# Redesigning an antibody against a DUF5615 domain-containing protein

The target is a DUF5615 domain-containing protein: MSVQLLLDENLSERLLPLLSGGFPGSRHVRLLGLGGADDLAIWDRALLDGDLLVTKDEDFLRISMSRGFPPKVICLAIGNAGNAATAGLLLDHIDAIEAFSSHPEAGFLVLSPGP

The starting binder is an antibody Fv: VH: EVQLVESGGGLVQPGGSLRLSCAASGFDFEYYFMNWVRQAPGKGLEWVGEIKSKSEGGTTHYAESVKGRFTISRDDSKNSLYLQMNSLKTEDTAVYYCARRNRIIHLKKGVLSFLDPWGQGTTVTVSS VL: DIVMTQTPLSLSVTPGQPASISCKSSQSIRDIFGPVRPNWVLQKPGQSPQRLIYEIKDFVSGVPDRFSGSGSGTDFTLKISRVEAEDVGVYYCMQKSDSITFGQGTKLEIK

A model of the two together, with the target as the first chain:
């Protein structure tokens, strides 16, 4: 069963077609009418829909540490990478993301490129 | 706000029993492994045991010093963690803390498995 | 079970000076996501223990920049570049394996 992602506003909507093969059904907050919404509204939507929340924003770690999971959060430590590199980071770790999604103890995953 | 509040401590004679409670709020308690940790007067921290989430079978693991005498349980409908202490000894005198287990994964740096938050503690005194 | 050994057990530091606490584990722990690193717990006077996580402080707010750490395998060090009055307390290193093990604690005082 593939994992469904909810992309935060600090990530491009153009990632969606690049991710469709590995993470079908993934969405972007802007396409849900949540562009400009506060972090808690985005948090609540990911919880409702059962998505993994994907962001570059460390503020979601603070919410995760306070409220716990679900939802689970993936934080991309990738800087100003382009869309291809960003999508590649997620797709290169699809097995780890799937293991994280079902992991009984972990609610927060940090991904960074390269060694 | 995430909180853990312990209760049920008190004075008890050796051989006696006590039941401690830990009330959780502000997070989805059922998804978390929960722990008891104690601190004897003037001493360091000593882990007592852990109970897994229901999805992981709700199983328990204990320190050797308490195995067979202490039982950890949980009631997810009440967001509550319990410690049943039987056959108490003077060396069980301590402040007892409940704590939530957390895990953060950084694929390059490694895995952190830690306790956060901690409760305020409840004091158990075993004395004749 | 893992044994966690801390040195020193007591440390008295002039305000603004650095402090360093060493933690050695009897063995290293790995899981499917990589090494399971020890972490630190601070107990300030009269308070409950609290987590002190510096390895991901870009992602965990409330940990002052003056806290840092180094180490790998079985040898780990917590450093405070400039000790402040609020840093007073007992520092425990902690490791998760099948159980949870704490070091003996290091009492940090201001002289």
């Amino acid at each position: 069963m593939s994992v469904q992602l909810l992309l935060d506003e600090n990530l491009s909507e153009r990632l969606l077609p690049l991710l469709s093969g590995g993470f079908p059904g993934s969405r972007h907050v802007r396409l849900l009418g949540l562009g400009g919404a506060d972090d808690l509204a985005i948090w609540d939507r990911a919880l409702l829909d059962g998505d993994l929340l994907v962001t570059k924003d460390e503020d979601f770690l603070r919410i995760s540490m306070s409220r716990g999971f679900p939802p689970k959060v993936i934080c991309l430590a990738i800087g100003n990478a382009g869309n291809a590199a960003t999508a590649g980071l997620l797709l290169d770790h699809i097995d780890a993301i799937e293991a994280f999604s079902s992991h009984p103890e972990a609610g927060f995953l940090v991904l960074s490129p390269g060694p | 706000e995430v909180q853990l509040v312990e209760s049920g401590g008190g004075l008890v004679q050796p051989g006696g029993s006590l039941r401690l409670s830990c009330a959780a709020s502000g997070f989805d308690f059922e998804y978390y492994f929960m722990n008891w940790v104690r601190q004897a007067p003037g001493k360091g921290l000593e882990w007592v045991g852990e109970i897994k989430s229901k999805s992981e079978g709700g199983t328990t693991h204990y320190a050797e010093s308490v195995k067979g005498r202490f039982t950890i349980s949980r009631d997810d409908s009440k967001n509550s963690l319990y410690l049943q202490m039987n056959s108490l000894k003077t060396e069980d005198t301590a402040v007892y803390y409940c704590a939530r287990r957390n895990r953060i994964i950084h694929l390059k740096k490694g895995v952190l498995s830690f306790l956060d938050p901690w409760g305020q503690g409840t004091t158990v005194t075993v004395s004749s | 079970d893992i044994v966690m050994t801390q040195t020193p057990l007591s440390l008295s530091v002039t305000p603004g000076q650095p402090a360093s606490i060493s933690c050695k584990s009897s063995q290293s722990i790995r899981d499917i996501f990589g090494p399971v690193r020890p972490n630190w717990v601070l107990q300030k006077p009269g308070q409950s223990p609290q987590r002190l996580i510096y390895e991901i402080k870009d992602f965990v707010s409330g940990v002052p920049d003056r806290f840092s750490g180094s180490g790998s395998g079985t040898d780990f060090t917590l450093k405070i570049s400039r000790v402040e009055a609020e840093d007073v307390g007992v520092y425990y290193c902690m490791q998760k394996s099948d159980s949870i093990t704490f070091g003996q604690g290091t009492k940090l005082e201001i002289k």

Antibody residues carry H: or L: for the heavy or light chain, numbered sequentially along each. Target residues have no prefix. All structures and binding outcomes here are computed predictions, not assay results.

At the center of the site, CDR-H3 forms backbone hydrogen bonds with a target strand at Phe108 and Val110, while its arginines pair with Glu105 in the preceding loop. CDR-H1 covers the loop around Phe69. The light chain meets two helices, with CDR-L1 near Ala99 and CDR-L2 near Leu61. Each candidate is made from, and compared with, the best design so far, called the parent.

Do H:Y31F, H:D116L and L:F33V make this antibody a better binder? No, it is predicted to be a far worse one. H:Leu116 gains contact with Met65, but H:Phe31 loses Phe69. L:Val33 only grazes Ala99, where the old ring covered Ala99, Phe100 and His103. Lost packing is a plausible cause, though no change is isolated.

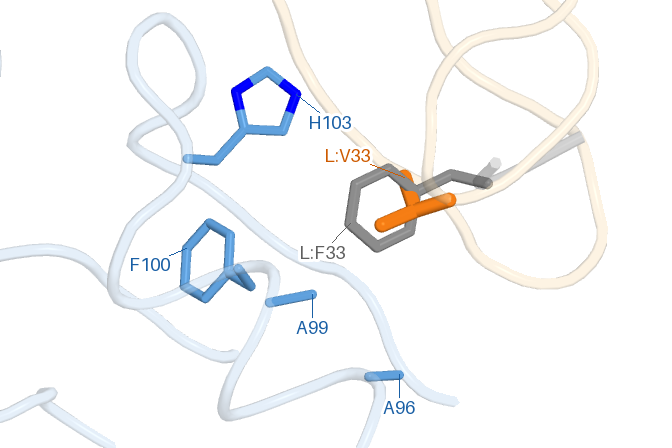
L:F33V beside Ala96, Ala99, Phe100 and His103, with the old side chain gray, the new one orange and target residues blue. Dashes in these pictures mark polar contacts in a single prediction; the description keeps to bonds found in a majority of the models.

Do H:F114N, L:F59I and L:S61R compromise binding relative to the parent? Yes, predicted binding suffers. In CDR-L2, L:Arg61 gains a salt bridge to Glu58, and L:Ile59 trades Cys75 for Leu61. In CDR-H3, H:Asn114 gives up the phenylalanine's contact with Met65. The new charge pair may not repay the loss of the rings.

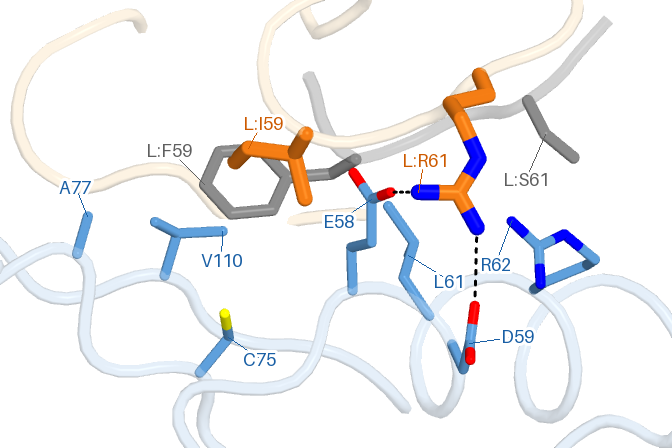
L:F59I and L:S61R near Glu58, Leu61, Arg62, Cys75 and Val110.

Does L:F33I improve recognition of the target? No, modelled recognition worsens. Isoleucine still reaches Ala99, Phe100 and His103, so its contacts don't explain the result, although packing shifts elsewhere. A flat ring may fit this helix end better than a branched side chain.

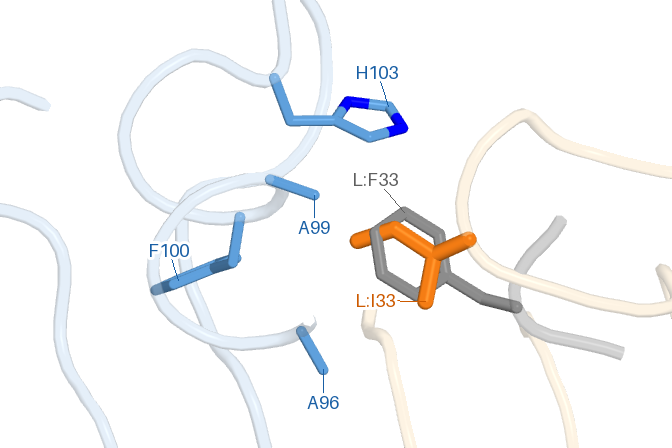
L:F33I with Ala96, Ala99, Phe100 and His103.

Do H:F27E, H:E56F and L:D58N make a better binder? No, the prediction is a much worse one. H:Glu27 loses the ring's contact with Arg67 and forms no steady salt bridge in exchange. In CDR-H2, H:Phe56 keeps Pro104 and adds Phe69, while L:Asn58 stays marginal to Glu58. CDR-H1 also loses packing at Gly68 and Phe69, which may contribute.

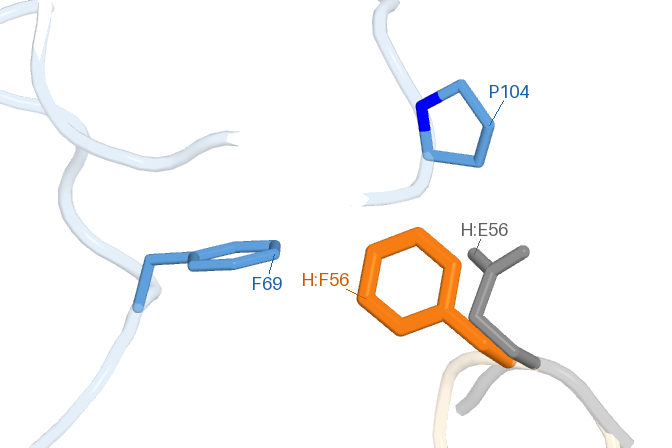
H:E56F near Phe69 and Pro104, with the old binder overlaid on the new pose.

Do H:H106F, H:L107T and L:F33L compromise binding? Yes, predicted binding drops sharply. H:Phe106 and L:Leu33 keep their predecessors' partners. H:Thr107 preserves the backbone bond to Val110 but no longer reaches Leu109. A short, polar side chain probably suits this hydrophobic strand poorly, though the other changes may share the blame.

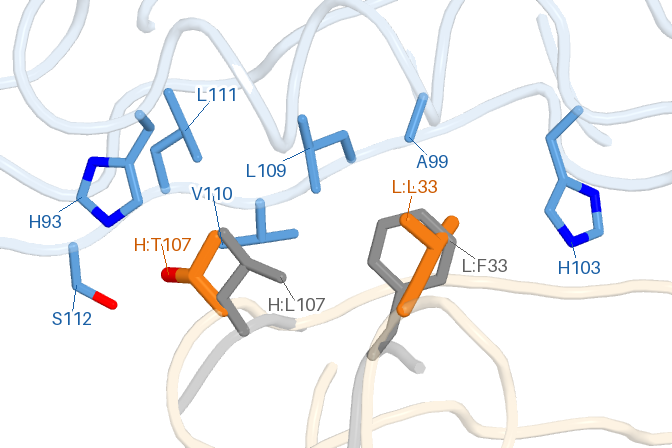
H:L107T and L:F33L among His93, Ala99, His103, Leu109 and Leu111.

Does H:G26Y confer improved recognition? No, computed recognition is essentially unaffected. This CDR-H1 glycine only brushes Ser66 and Arg67, and tyrosine merely brushes Ser66. The added ring seems to find nothing to rest on, and the parent stays.

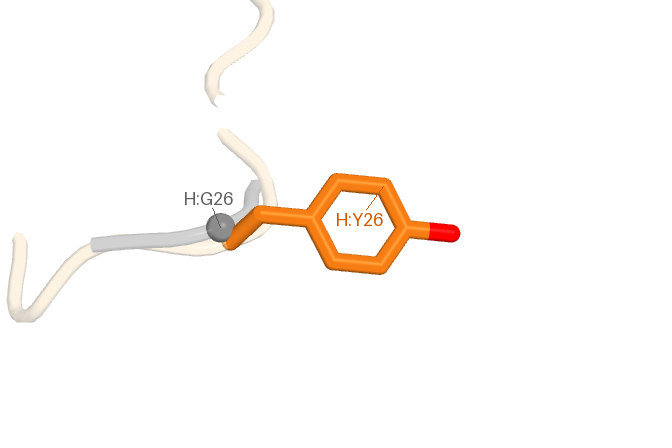
H:G26Y, with the old binder overlaid on the new pose and no target residue near enough to draw.

Do H:D28Y, H:F33Y and H:I105Q make a better binder? No, it is predicted to be about the same, and the changes are dropped. H:Tyr28 settles against Leu47 and Pro70, while H:Tyr33 keeps Glu105 but loses Pro104. H:Gln105 retains the backbone bonds to the strand but loses Leu109, and H:Arg103 loses its salt bridge. Gains and losses may cancel.

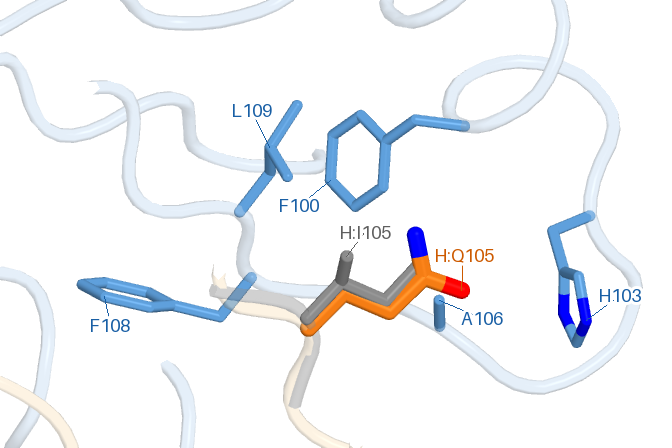
H:I105Q with Phe100, His103, Ala106, Phe108 and Leu109.

Does L:S61E compromise binding? Yes, it weakens in the model. The serine lightly touches Arg62, but glutamate makes no lasting target contact despite its complementary charge. Repulsion from Glu58, which paired with arginine at this position earlier, is one possible reason.

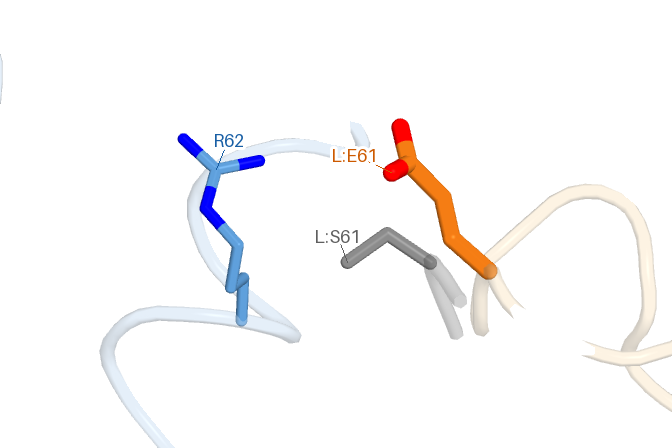
L:S61E beside Arg62.

Does L:D58G improve recognition? No, predicted recognition holds level, so the parent stays. Aspartate and glycine both only skim Glu58, although neighboring L:Phe59 now leans on it. The aspartate side chain appears to contribute little.

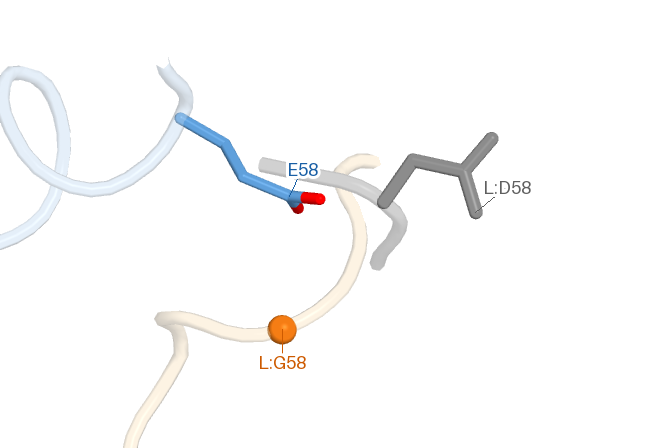
L:D58G near Glu58, with the old binder overlaid on the new pose.

Do H:Y31F, H:F33Y and H:N102M make a better binder? Yes, they are predicted to, and this candidate becomes the parent. H:Phe31 holds Phe69 and Pro70, and H:Tyr33 keeps Glu105 while losing Pro104. In CDR-H3, an asparagine that hardly reached Glu105 becomes a methionine lying against Met65. That hydrophobic contact is an appealing explanation, but it is not tested alone.

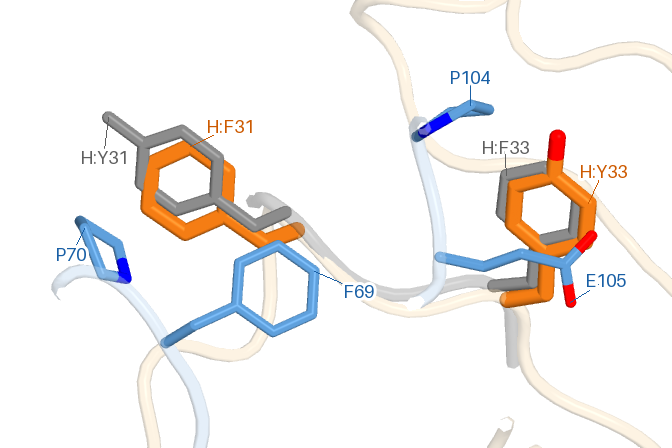
H:Y31F and H:F33Y with Phe69, Pro70, Pro104 and Glu105.

Does H:I105Y compromise binding relative to this new parent? Yes, severely, according to the prediction. Tyrosine keeps isoleucine's contacts, adds Phe100 and hydrogen-bonds to His103, while L:Phe59 loses Cys75. These contacts don't account for so large a drop. Perhaps the ring crowds the space beside the strand.

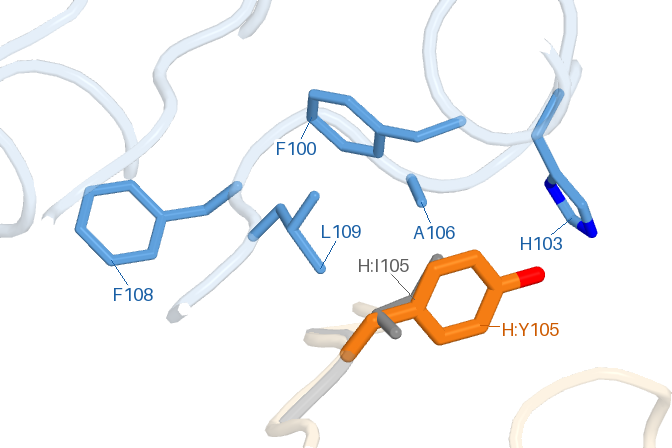
H:I105Y among Phe100, His103, Ala106, Phe108 and Leu109.

Does H:E56R confer improved recognition? No, modelled recognition is far worse. Arginine rests on Pro104 as glutamate did, but H:Tyr32 loses both its packing and its hydrogen bond with Phe69. As with the earlier phenylalanine here, a larger residue may disturb how CDR-H1 sits.

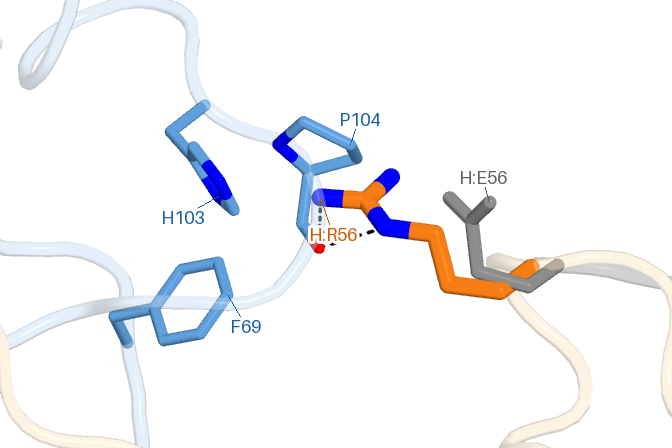
H:E56R near Phe69, His103 and Pro104, with the old binder overlaid on the new pose.

Does H:F27Y make a better binder? No, the prediction is little different, and the change is not kept. In this parent the ring only skirts Ser66 and Arg67, and tyrosine does likewise, its hydroxyl finding no target partner.

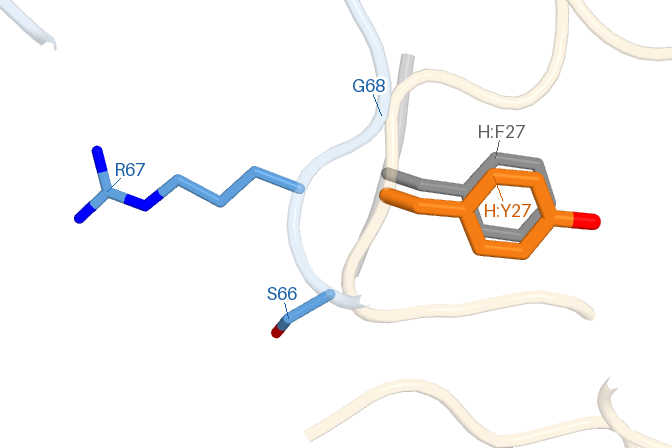
H:F27Y beside Ser66, Arg67 and Gly68.

Do H:G26F, H:R101Y and H:I105L compromise binding? Yes, it is expected to weaken. H:Phe26 stays peripheral, and H:Leu105 reproduces isoleucine's contacts. H:Tyr101 replaces a salt bridge to Glu105 with a hydrogen bond and packing. Losing that charge pair is a likely cost, though the changes are not separated.

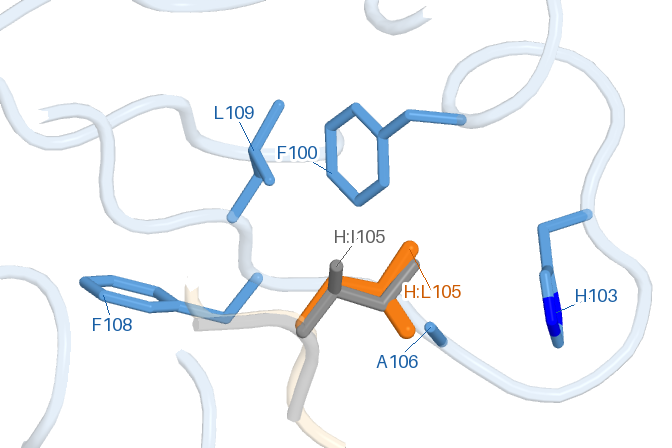
H:I105L with Phe100, His103, Ala106, Phe108 and Leu109.

Does L:F33V on its own improve recognition? No, computed recognition worsens. Phenylalanine spans Ala96, Ala99, Phe100 and His103 in this parent, whereas valine reaches only Ala99. Other binder residues pick up Ala96 and His103, apparently without making up for the ring.

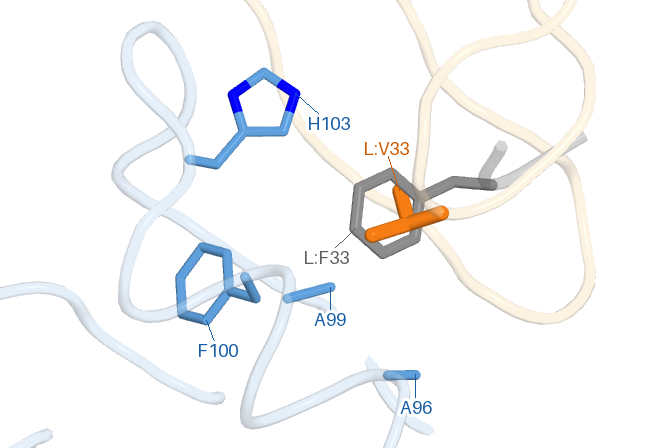
L:F33V against Ala96, Ala99, Phe100 and His103.

Does H:Y32Q make a better binder? Yes, it does in the model, and the change is carried forward. Glutamine gives up the ring's packing against Gly68 and Phe69 but keeps the hydrogen bond to the Phe69 backbone. Meanwhile H:Phe27 regains Arg67, and H:Arg100 bonds to the Ser66 backbone. A slimmer, flexible side chain may let these neighbors settle closer.

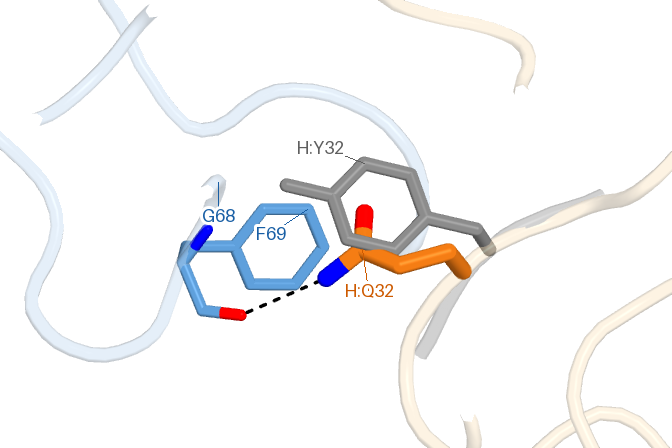
H:Y32Q beside Gly68 and Phe69.

Does L:I32E compromise binding relative to the parent? No, it is a predicted improvement, and it is kept. This CDR-L1 isoleucine scarcely met Ala99, whereas glutamate hydrogen-bonds to His103. In CDR-L2, L:Ile56 gains Leu61 and L:Val60 gains Val110. The benefit plausibly comes from replacing an underused hydrophobic group with a polar partner for histidine.

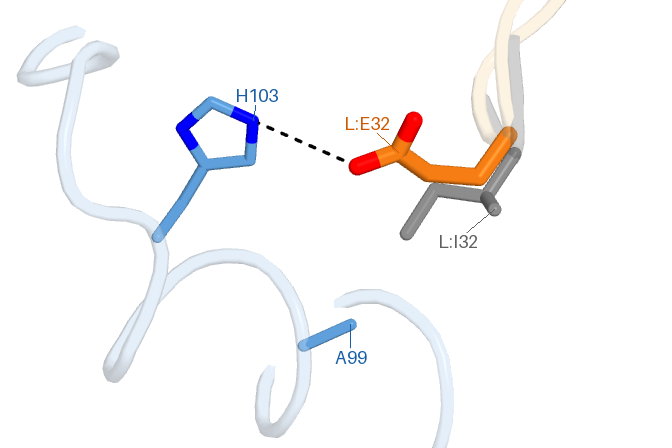
L:I32E with Ala99 and His103.

This last candidate is the best overall and is predicted to bind far better than the start. It carries H:Y31F, H:Y32Q, H:F33Y, H:N102M and L:I32E: VH: EVQLVESGGGLVQPGGSLRLSCAASGFDFEFQYMNWVRQAPGKGLEWVGEIKSKSEGGTTHYAESVKGRFTISRDDSKNSLYLQMNSLKTEDTAVYYCARRMRIIHLKKGVLSFLDPWGQGTTVTVSS VL: DIVMTQTPLSLSVTPGQPASISCKSSQSIRDEFGPVRPNWVLQKPGQSPQRLIYEIKDFVSGVPDRFSGSGSGTDFTLKISRVEAEDVGVYYCMQKSDSITFGQGTKLEIK

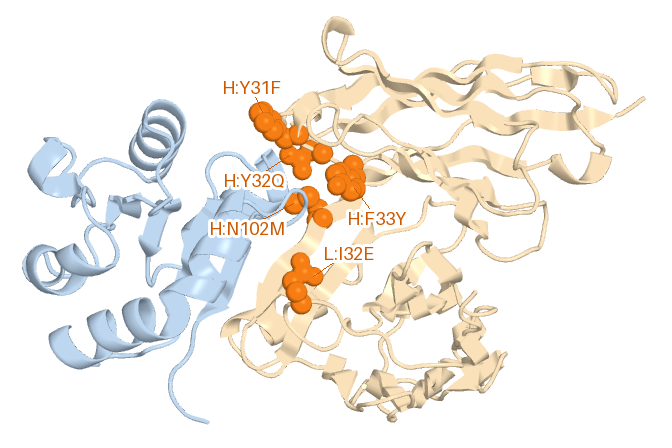
The whole final complex, with the target pale blue, the binder pale orange and side chains that differ from the start as orange spheres.

The predictions favor a binder that pairs CDR-H3 with the target strand at Phe108 and Val110, with aliphatic H:Ile105 and H:Leu107 covering Leu109. The best design also keeps positive H:Arg101 and H:Arg103 against Glu105. It places hydrophobic H:Met102 on Met65, a feature favored together with aromatic H:Phe31 and H:Tyr33. Around that core, the models prefer a slim hydrogen-bond donor, H:Gln32, for the Phe69 backbone, a polar partner, L:Glu32, for His103, and the ring of L:Phe33 over the Ala99 helix.

They disfavor valine or isoleucine in place of L:Phe33, tyrosine at H:105, arginine at H:56 and glutamate at L:61. Less directly, the combined changes argue against giving up H:Arg101 or H:Leu107. Modest changes at the rim, such as H:F27Y and L:D58G, make little predicted difference, and added contacts alone are no assurance of better modelled binding.